# Fitting a helical minibinder to a bacterial STAS domain

A protein surface that mixes carboxylates, amides and exposed backbone with small nonpolar patches sets a binder two tasks: to cover the nonpolar atoms, and to offer partners to the polar groups it takes away from water. The site considered here, on a bacterial STAS domain-containing protein, is of this kind.

Target sequence: MIILNFAHPLTAEQRAQIEALTGEPVDQVITVGVHFDNAQPFLPQLEALMAQIPLDAETWQTASILVNPPSLNFITALLLAELHGRMGYFPPIIRLRPLNTVPPRYEVAEILNLNAVREAARARRYRG

Starting 63-residue minibinder: SGNWNGEEQALEQQFDALAAADDNKGAQAVLKKVLKLDNDDFKAVMLDKLRQYKSESLARHAQ

A model of the two together, with the target as the first chain:
Amino acid sequence: MIILNFAHPLTAEQRAQIEALTGEPVDQVITVGVHFDNAQPFLPQLEALMAQIPLDAETWQTASILVNPPSLNFITALLLAELHGRMGYFPPIIRLRPLNTVPPRYEVAEILNLNAVREAARARRYRG
Amino acid sequence: SGNWNGEEQALEQQFDALAAADDNKGAQAVLKKVLKLDNDDFKAVMLDKLRQYKSESLARHAQ
């Protein structure tokens, strides 16, 4: 699978946790620095962010893609809408959880299957 | 529908066998061939099948 990482670099331990949770090898990690100017409109900055990702239209639609989202909620919201447009569905996302350690470390707590969340919500519209 | 030509039917059969074997990379490779075809209805159907397979595969591996 391909990991799109919009946050801090993933550790080898975190990648191993991801492989265990997904049942797929991590073939590639694409790390993209996310630095939006809060004083400027976000949509042009999203376009510039997407231009840094070297995937073609075929790969967007066919690859197993897993996302480590950026920290700012507004950027994550825009990004997920953009990715749905390119892929045709929502990618799953990584949920990191702090460990109670010194220095602080993060484990992979779960993979959130956003497309399954969407489909369950759609099914509730027709509950009869 | 049974409106697919012989090449399309063969690709769909290959996809179904690979998804049943939990061969994610093989299933993706079939879709790369599908996307080169000139049949948008077939592409849409096969992309939906791939999406459903990926969601089911993820659910099987998650606790």

All structures and changes in binding described here are computational predictions, and none has been checked by experiment.

In the starting design, binder helix 2 lies across target Glu58, Thr62 and Ala63, while helix 3 runs from target Gln61 past Tyr89 and Asn113 to Thr22. Each variant makes one substitution in the parent, meaning the best design so far.

## The central loop and the amide patch

Q28N, when placed in the parent, is predicted to shift binding unfavorably. Binder Gln28, on helix 2, rests against target Thr62 and Ala63 and hydrogen bonds to Ser64. Asparagine keeps the amide but is one methylene shorter, and it only grazes these residues. Binder Lys54 also trades its bonds to target Ala63 and Tyr89 for one to Ser64. Reach seems to matter here, and Gln28 stays.

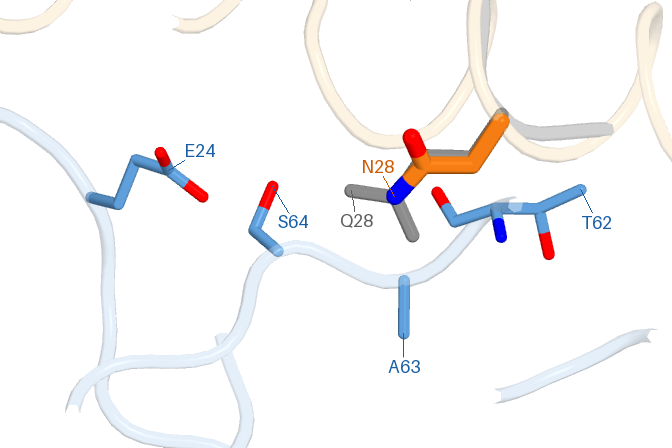
Q28N beside target Thr62, Ala63 and Ser64, with the old side chain in gray, the new one in orange and target residues in blue. Here and below, any dashes link polar atoms that lie close in one sampled model; only those that persist from model to model count as bonds in the text.

Binding is next evaluated for S55D, which is predicted to help. Binder Ser55, on helix 3, hydrogen bonds to target Asn113, whereas aspartate engages both Asn113 and Asn115. A carboxylate has two accepting oxygens and suits a pair of amide donors, which probably explains the gain. Asp55 is carried forward.

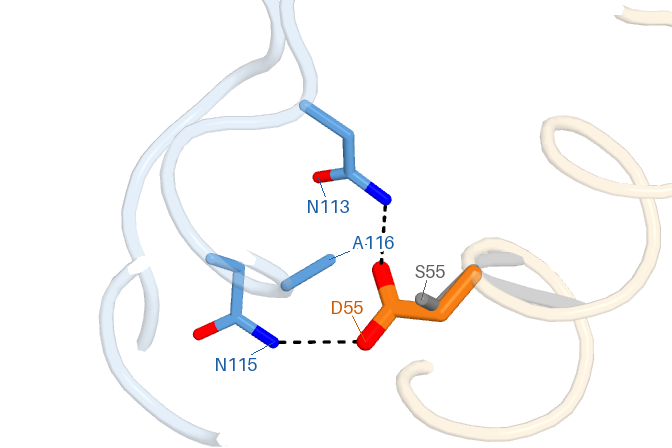
S55D with target Asn113, Asn115 and Ala116.

## Along helix 3

In this binder, H61T reduces predicted binding. Binder His61, near the C terminus, lies against target Thr22 and Gly23. Threonine keeps both contacts, adds Leu21 and hydrogen bonds to the Thr22 backbone, so the contacts do not explain the loss. The parent keeps His61.

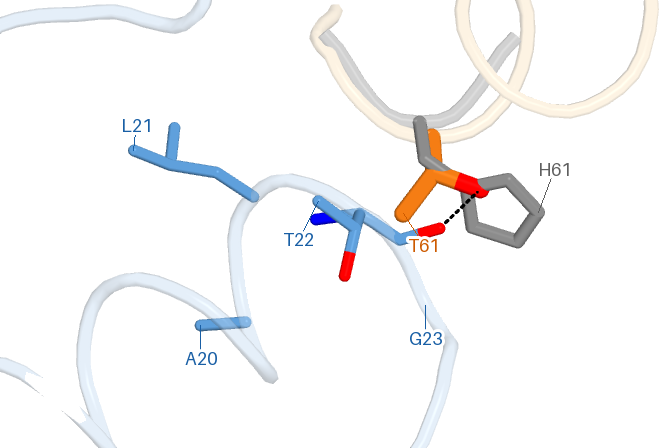
H61T with target Leu21, Thr22 and Gly23.

Placing R51D in the parent shifts computed binding sharply for the worse. Binder Arg51 lies against target Tyr89 and Asn115, but with aspartate the binder has no reliable placement on the target. The substitution shortens the side chain and reverses its charge in the neighborhood of target Glu119. Either change could be responsible, and Arg51 is retained.

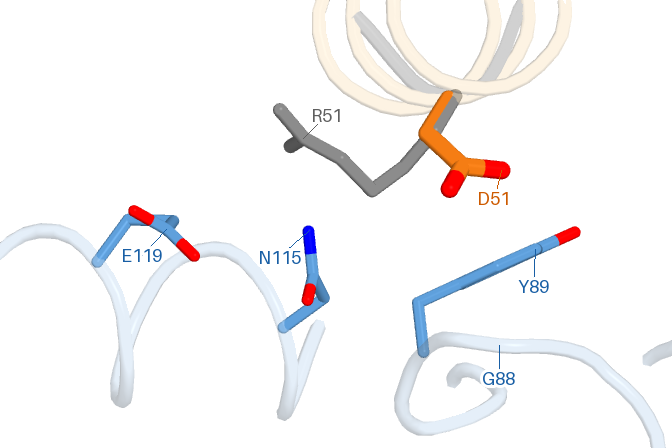
R51D, laid onto the parent's pose, with target Gly88, Tyr89, Asn115 and Glu119.

Evaluation of L58F predicts that it hurts binding greatly. Binder Leu58 nestles among target Thr22, Pro92 and Asn113. Phenylalanine keeps the latter two and reaches Ile111, but gives up Thr22. The larger, flat ring probably fits this spot less well than a branched aliphatic chain, and leucine stays.

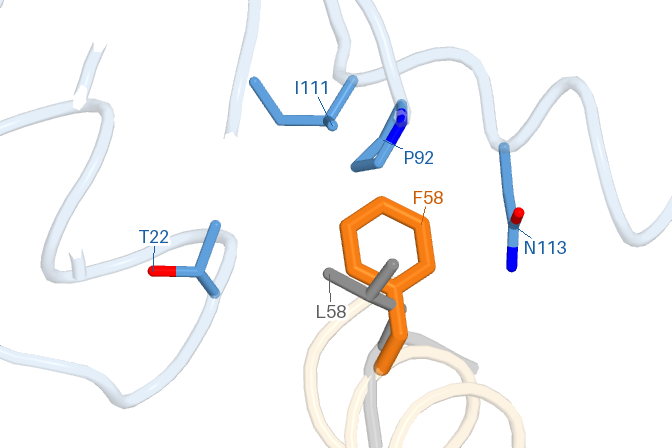
L58F among target Thr22, Pro92, Ile111 and Asn113.

## Outlying positions and the surroundings of target Thr62

In this binder, A10Q makes little difference to predicted binding. Position 10 is on helix 1, where neither alanine nor glutamine holds a lasting contact with the target. The added amide has no partner across the interface and is not adopted.

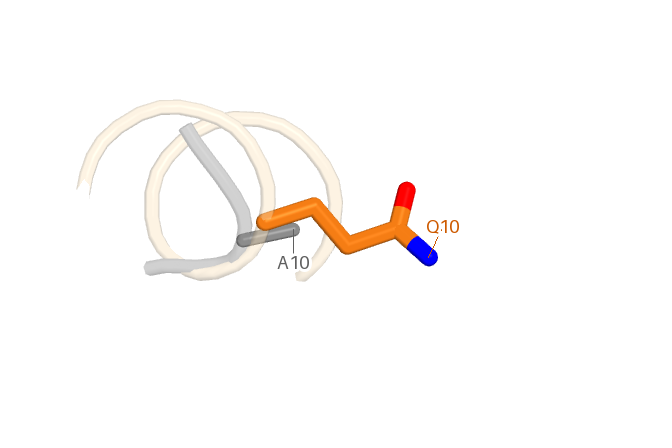
A10Q on the binder, with no target residue close enough to be drawn.

L31I, introduced into the parent, leaves modelled binding about where it was. Binder Leu31, on helix 2, touches target Thr62, and so does its isomer. The position of the branch appears to matter little to this contact, so Leu31 remains.

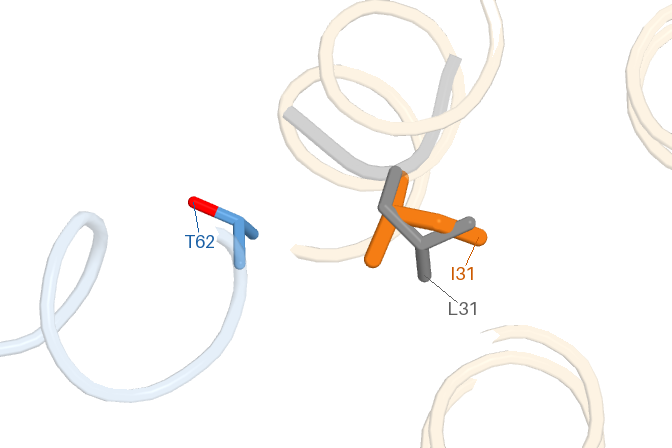
L31I next to target Thr62.

When binding is computed for K54R, the substitution helps. Binder Lys54, on helix 3, hydrogen bonds to target Tyr89 and to the backbone of Thr62 and Ala63. Arginine keeps both backbone bonds, drops the one to Tyr89 and settles against target Ser64, which loses its bonds to binder Asn24 and Gln28. The broad guanidinium group may serve the backbone carbonyls well enough to outweigh these losses. Arg54 joins Asp55 in the parent.

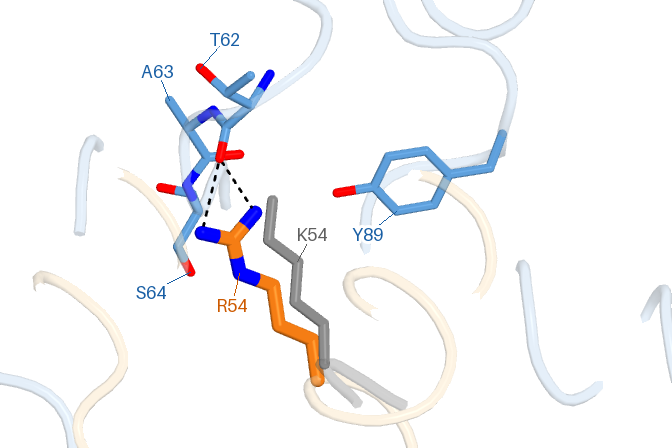
K54R with target Thr62, Ala63, Ser64 and Tyr89.

In this binder, L31F does not appreciably alter predicted binding. The ring meets target Thr62 as leucine does, but its neighbors rearrange. Binder Leu35 moves from target Glu58 to Gln61, binder Leu47 moves from target Gln61 to Gly88 and Tyr89, and binder Gln28 loses target Ala63. The interface seems to absorb the bulk without profit, and Leu31 is kept.

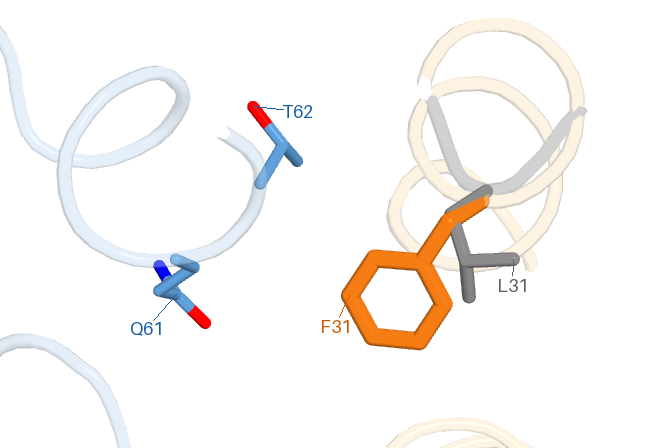
L31F beside target Gln61 and Thr62.

Placed in the parent, K33Q leaves computed binding essentially unchanged. Although binder Lys33 sits on helix 2, neither it nor glutamine steadily engages the target. Its charge appears dispensable, and the parent stays as it is.

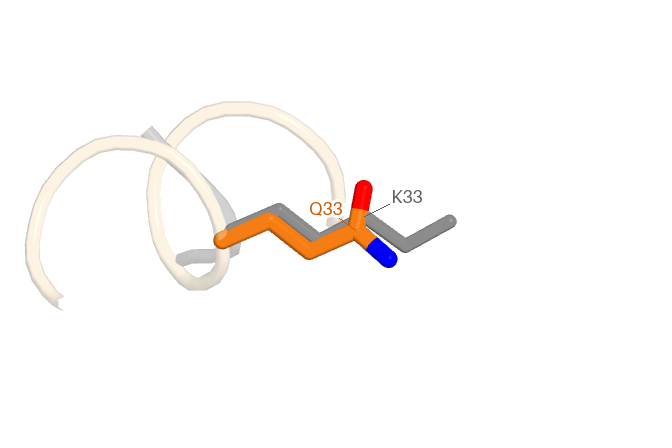
K33Q on the binder, with no target residue near enough to show.

## The Tyr89 loop and the target's N-terminal region

Binding is evaluated for R51E, which is predicted to hurt it severely. In the current parent, binder Arg51 lies over target Gly88 and Tyr89 and hydrogen bonds to the Met87 backbone. Glutamate, like aspartate, yields no dependable bound arrangement. Since the longer acid fares badly too, negative charge is the likelier cause. The variant is set aside.

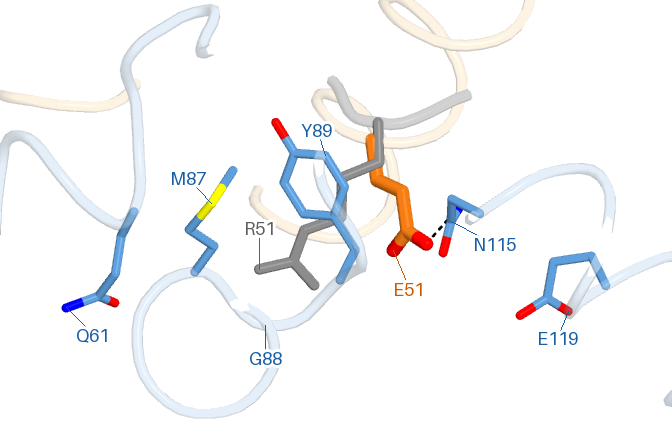
R51E with target Met87, Gly88, Tyr89 and Glu119.

In this binder, K25L lowers expected binding. Binder Lys25, on helix 2, forms a salt bridge with target Asp27. Leucine scarcely reaches that carboxylate and has no charge to offer it. The lost ion pair plausibly accounts for the decline, and Lys25 stays.

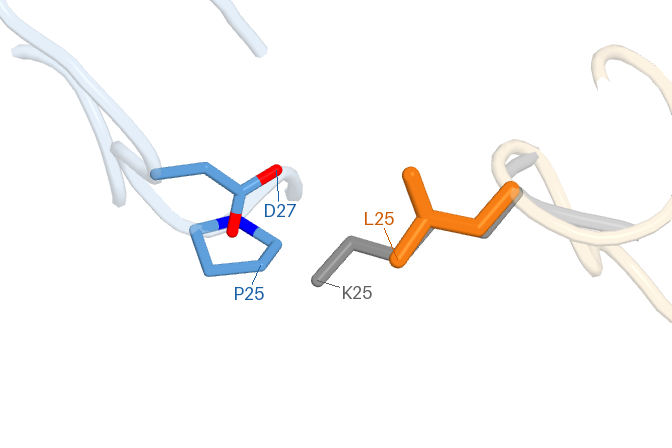
K25L near target Pro25 and Asp27.

L58F, now placed in a parent carrying Arg54, again shifts predicted binding unfavorably, though less steeply. The ring touches target Ile111 and Asn113 but loses leucine's contacts with Thr22 and Pro92. Thr22 is lost in both backgrounds, which supports a mismatch of shape. Binder Leu58 is retained.

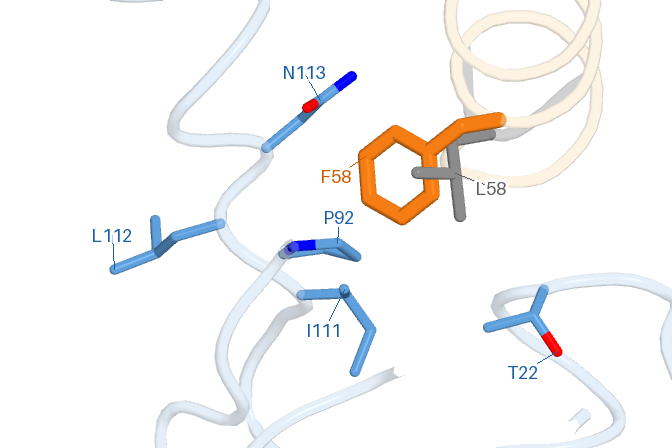
L58F with target Thr22, Pro92, Ile111, Leu112 and Asn113.

Evaluation of R51H predicts that it helps binding. Histidine gives up arginine's bond to the target Met87 backbone but stays against Gly88 and Tyr89. Elsewhere, binder Asn24, Leu35 and Asp55 gain packing with target Glu24, Gln61 and Asn115, respectively. A compact, largely neutral ring may cover the loop while letting both helices seat more closely. His51 is carried forward.

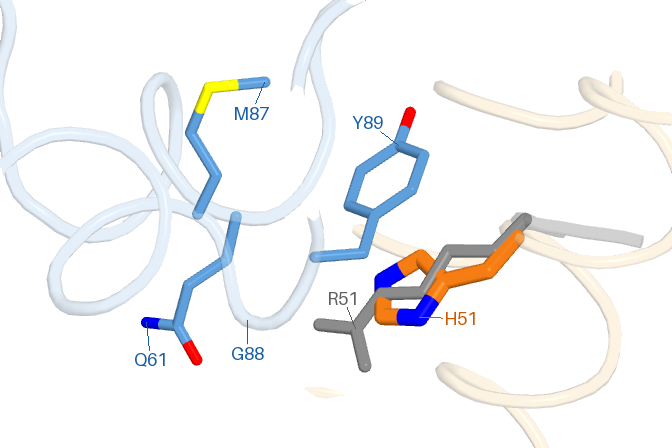
R51H with target Gln61, Met87, Gly88 and Tyr89.

## The middle of the interface and its rim

In this binder, L35R greatly reduces modelled binding. Binder Leu35, on helix 2, spans target Glu58, Gln61 and Thr62. Arginine keeps these contacts and adds a hydrogen bond to Gln61, while binder Asp55 loses its packing against target Asn115. These changes hardly explain so large a drop, although partly burying a charge could be costly. Leu35 stays.

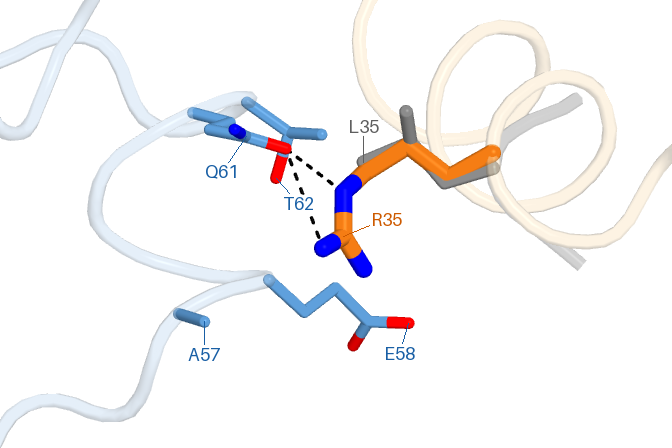
L35R against target Glu58, Gln61 and Thr62.

S57A, when made in the parent, leaves predicted binding much where it was. Binder Ser57, on helix 3, only brushes target Thr22, and alanine makes no persistent contact. The hydroxyl apparently contributes little, and the parent is unchanged.

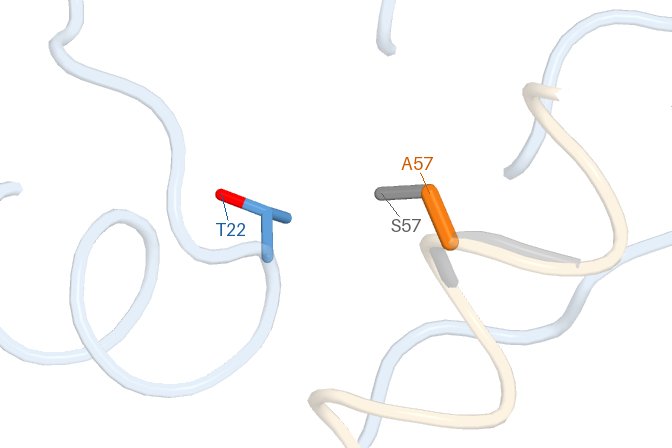
S57A near target Thr22.

Binding is computed for R54M, which hurts it badly. Methionine still lies against target Ser64, but its side chain cannot donate arginine's hydrogen bonds to the Thr62 and Ala63 backbone. Binder Asp55 also loses its bond to target Asn113, and binder Asn24 and Leu35 lose some packing. New contacts from binder His51 to the target Gln61 backbone and from binder Leu58 to target Ile111 do not compensate. This position seems to need a donor, and Arg54 is kept.

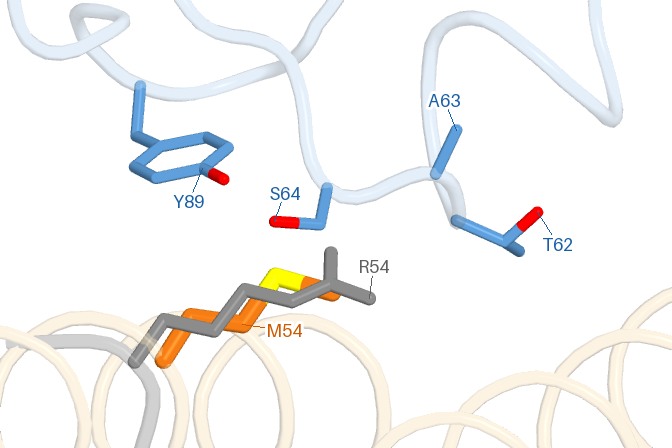
R54M with target Thr62, Ala63, Ser64 and Tyr89.

In this binder, S57L weakens predicted binding. Where serine grazes target Thr22, leucine reaches target Glu24, and binder Asn24 loses its packing there. Binder Asp55 also loses packing against target Asn115, and binder His61 its bond to the target Thr22 backbone. Since alanine is tolerated, the added bulk probably disturbs the neighboring contacts. Ser57 remains.

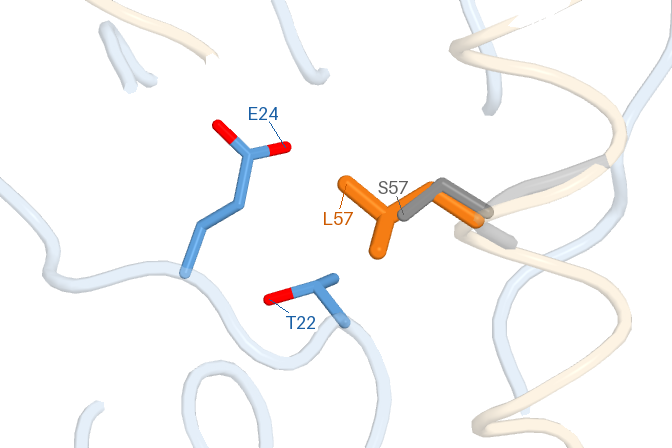
S57L with target Thr22 and Glu24.

## The assembled interface

The best design carries R51H/K54R/S55D. It is predicted to bind far better than the starting design, and its interface is modelled with confidence.

Final sequence: SGNWNGEEQALEQQFDALAAADDNKGAQAVLKKVLKLDNDDFKAVMLDKLHQYRDESLARHAQ

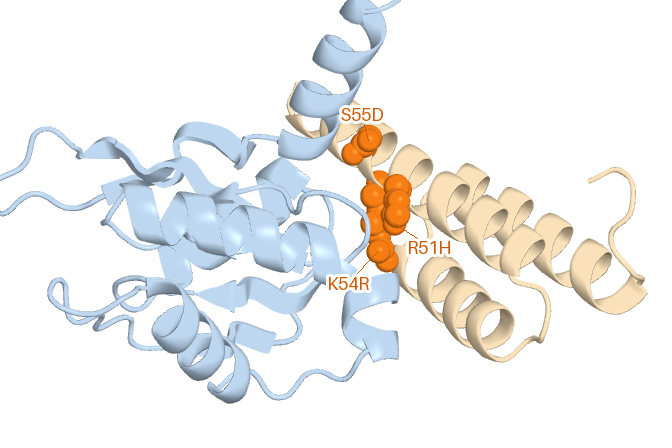
The whole final complex, with the target in pale blue, the binder in pale orange and the side chains of R51H/K54R/S55D as orange spheres.

On binder helix 3, the predictions favor side chains matched to the target's local chemistry. Position 54 calls for a long hydrogen bond donor, preferably arginine, facing the backbone of target Thr62 and Ala63. Position 55 does best with aspartate, an acceptor for target Asn113 and Asn115, and position 51 with histidine against target Gly88 and Tyr89. Near target Thr22, leucine is preferred to phenylalanine at binder position 58, and histidine to threonine at 61.

On helix 2, they favor a positive charge at 25 for target Asp27, the reach of glutamine at 28, and leucine at 35 over target Glu58, Gln61 and Thr62. Binder position 31 accepts several hydrophobic shapes, while 10 and 33 tolerate glutamine. The predictions argue most strongly against an acid at 51, arginine at 35, loss of the donor at 54 and phenylalanine at 58, and they also favor keeping position 57 small.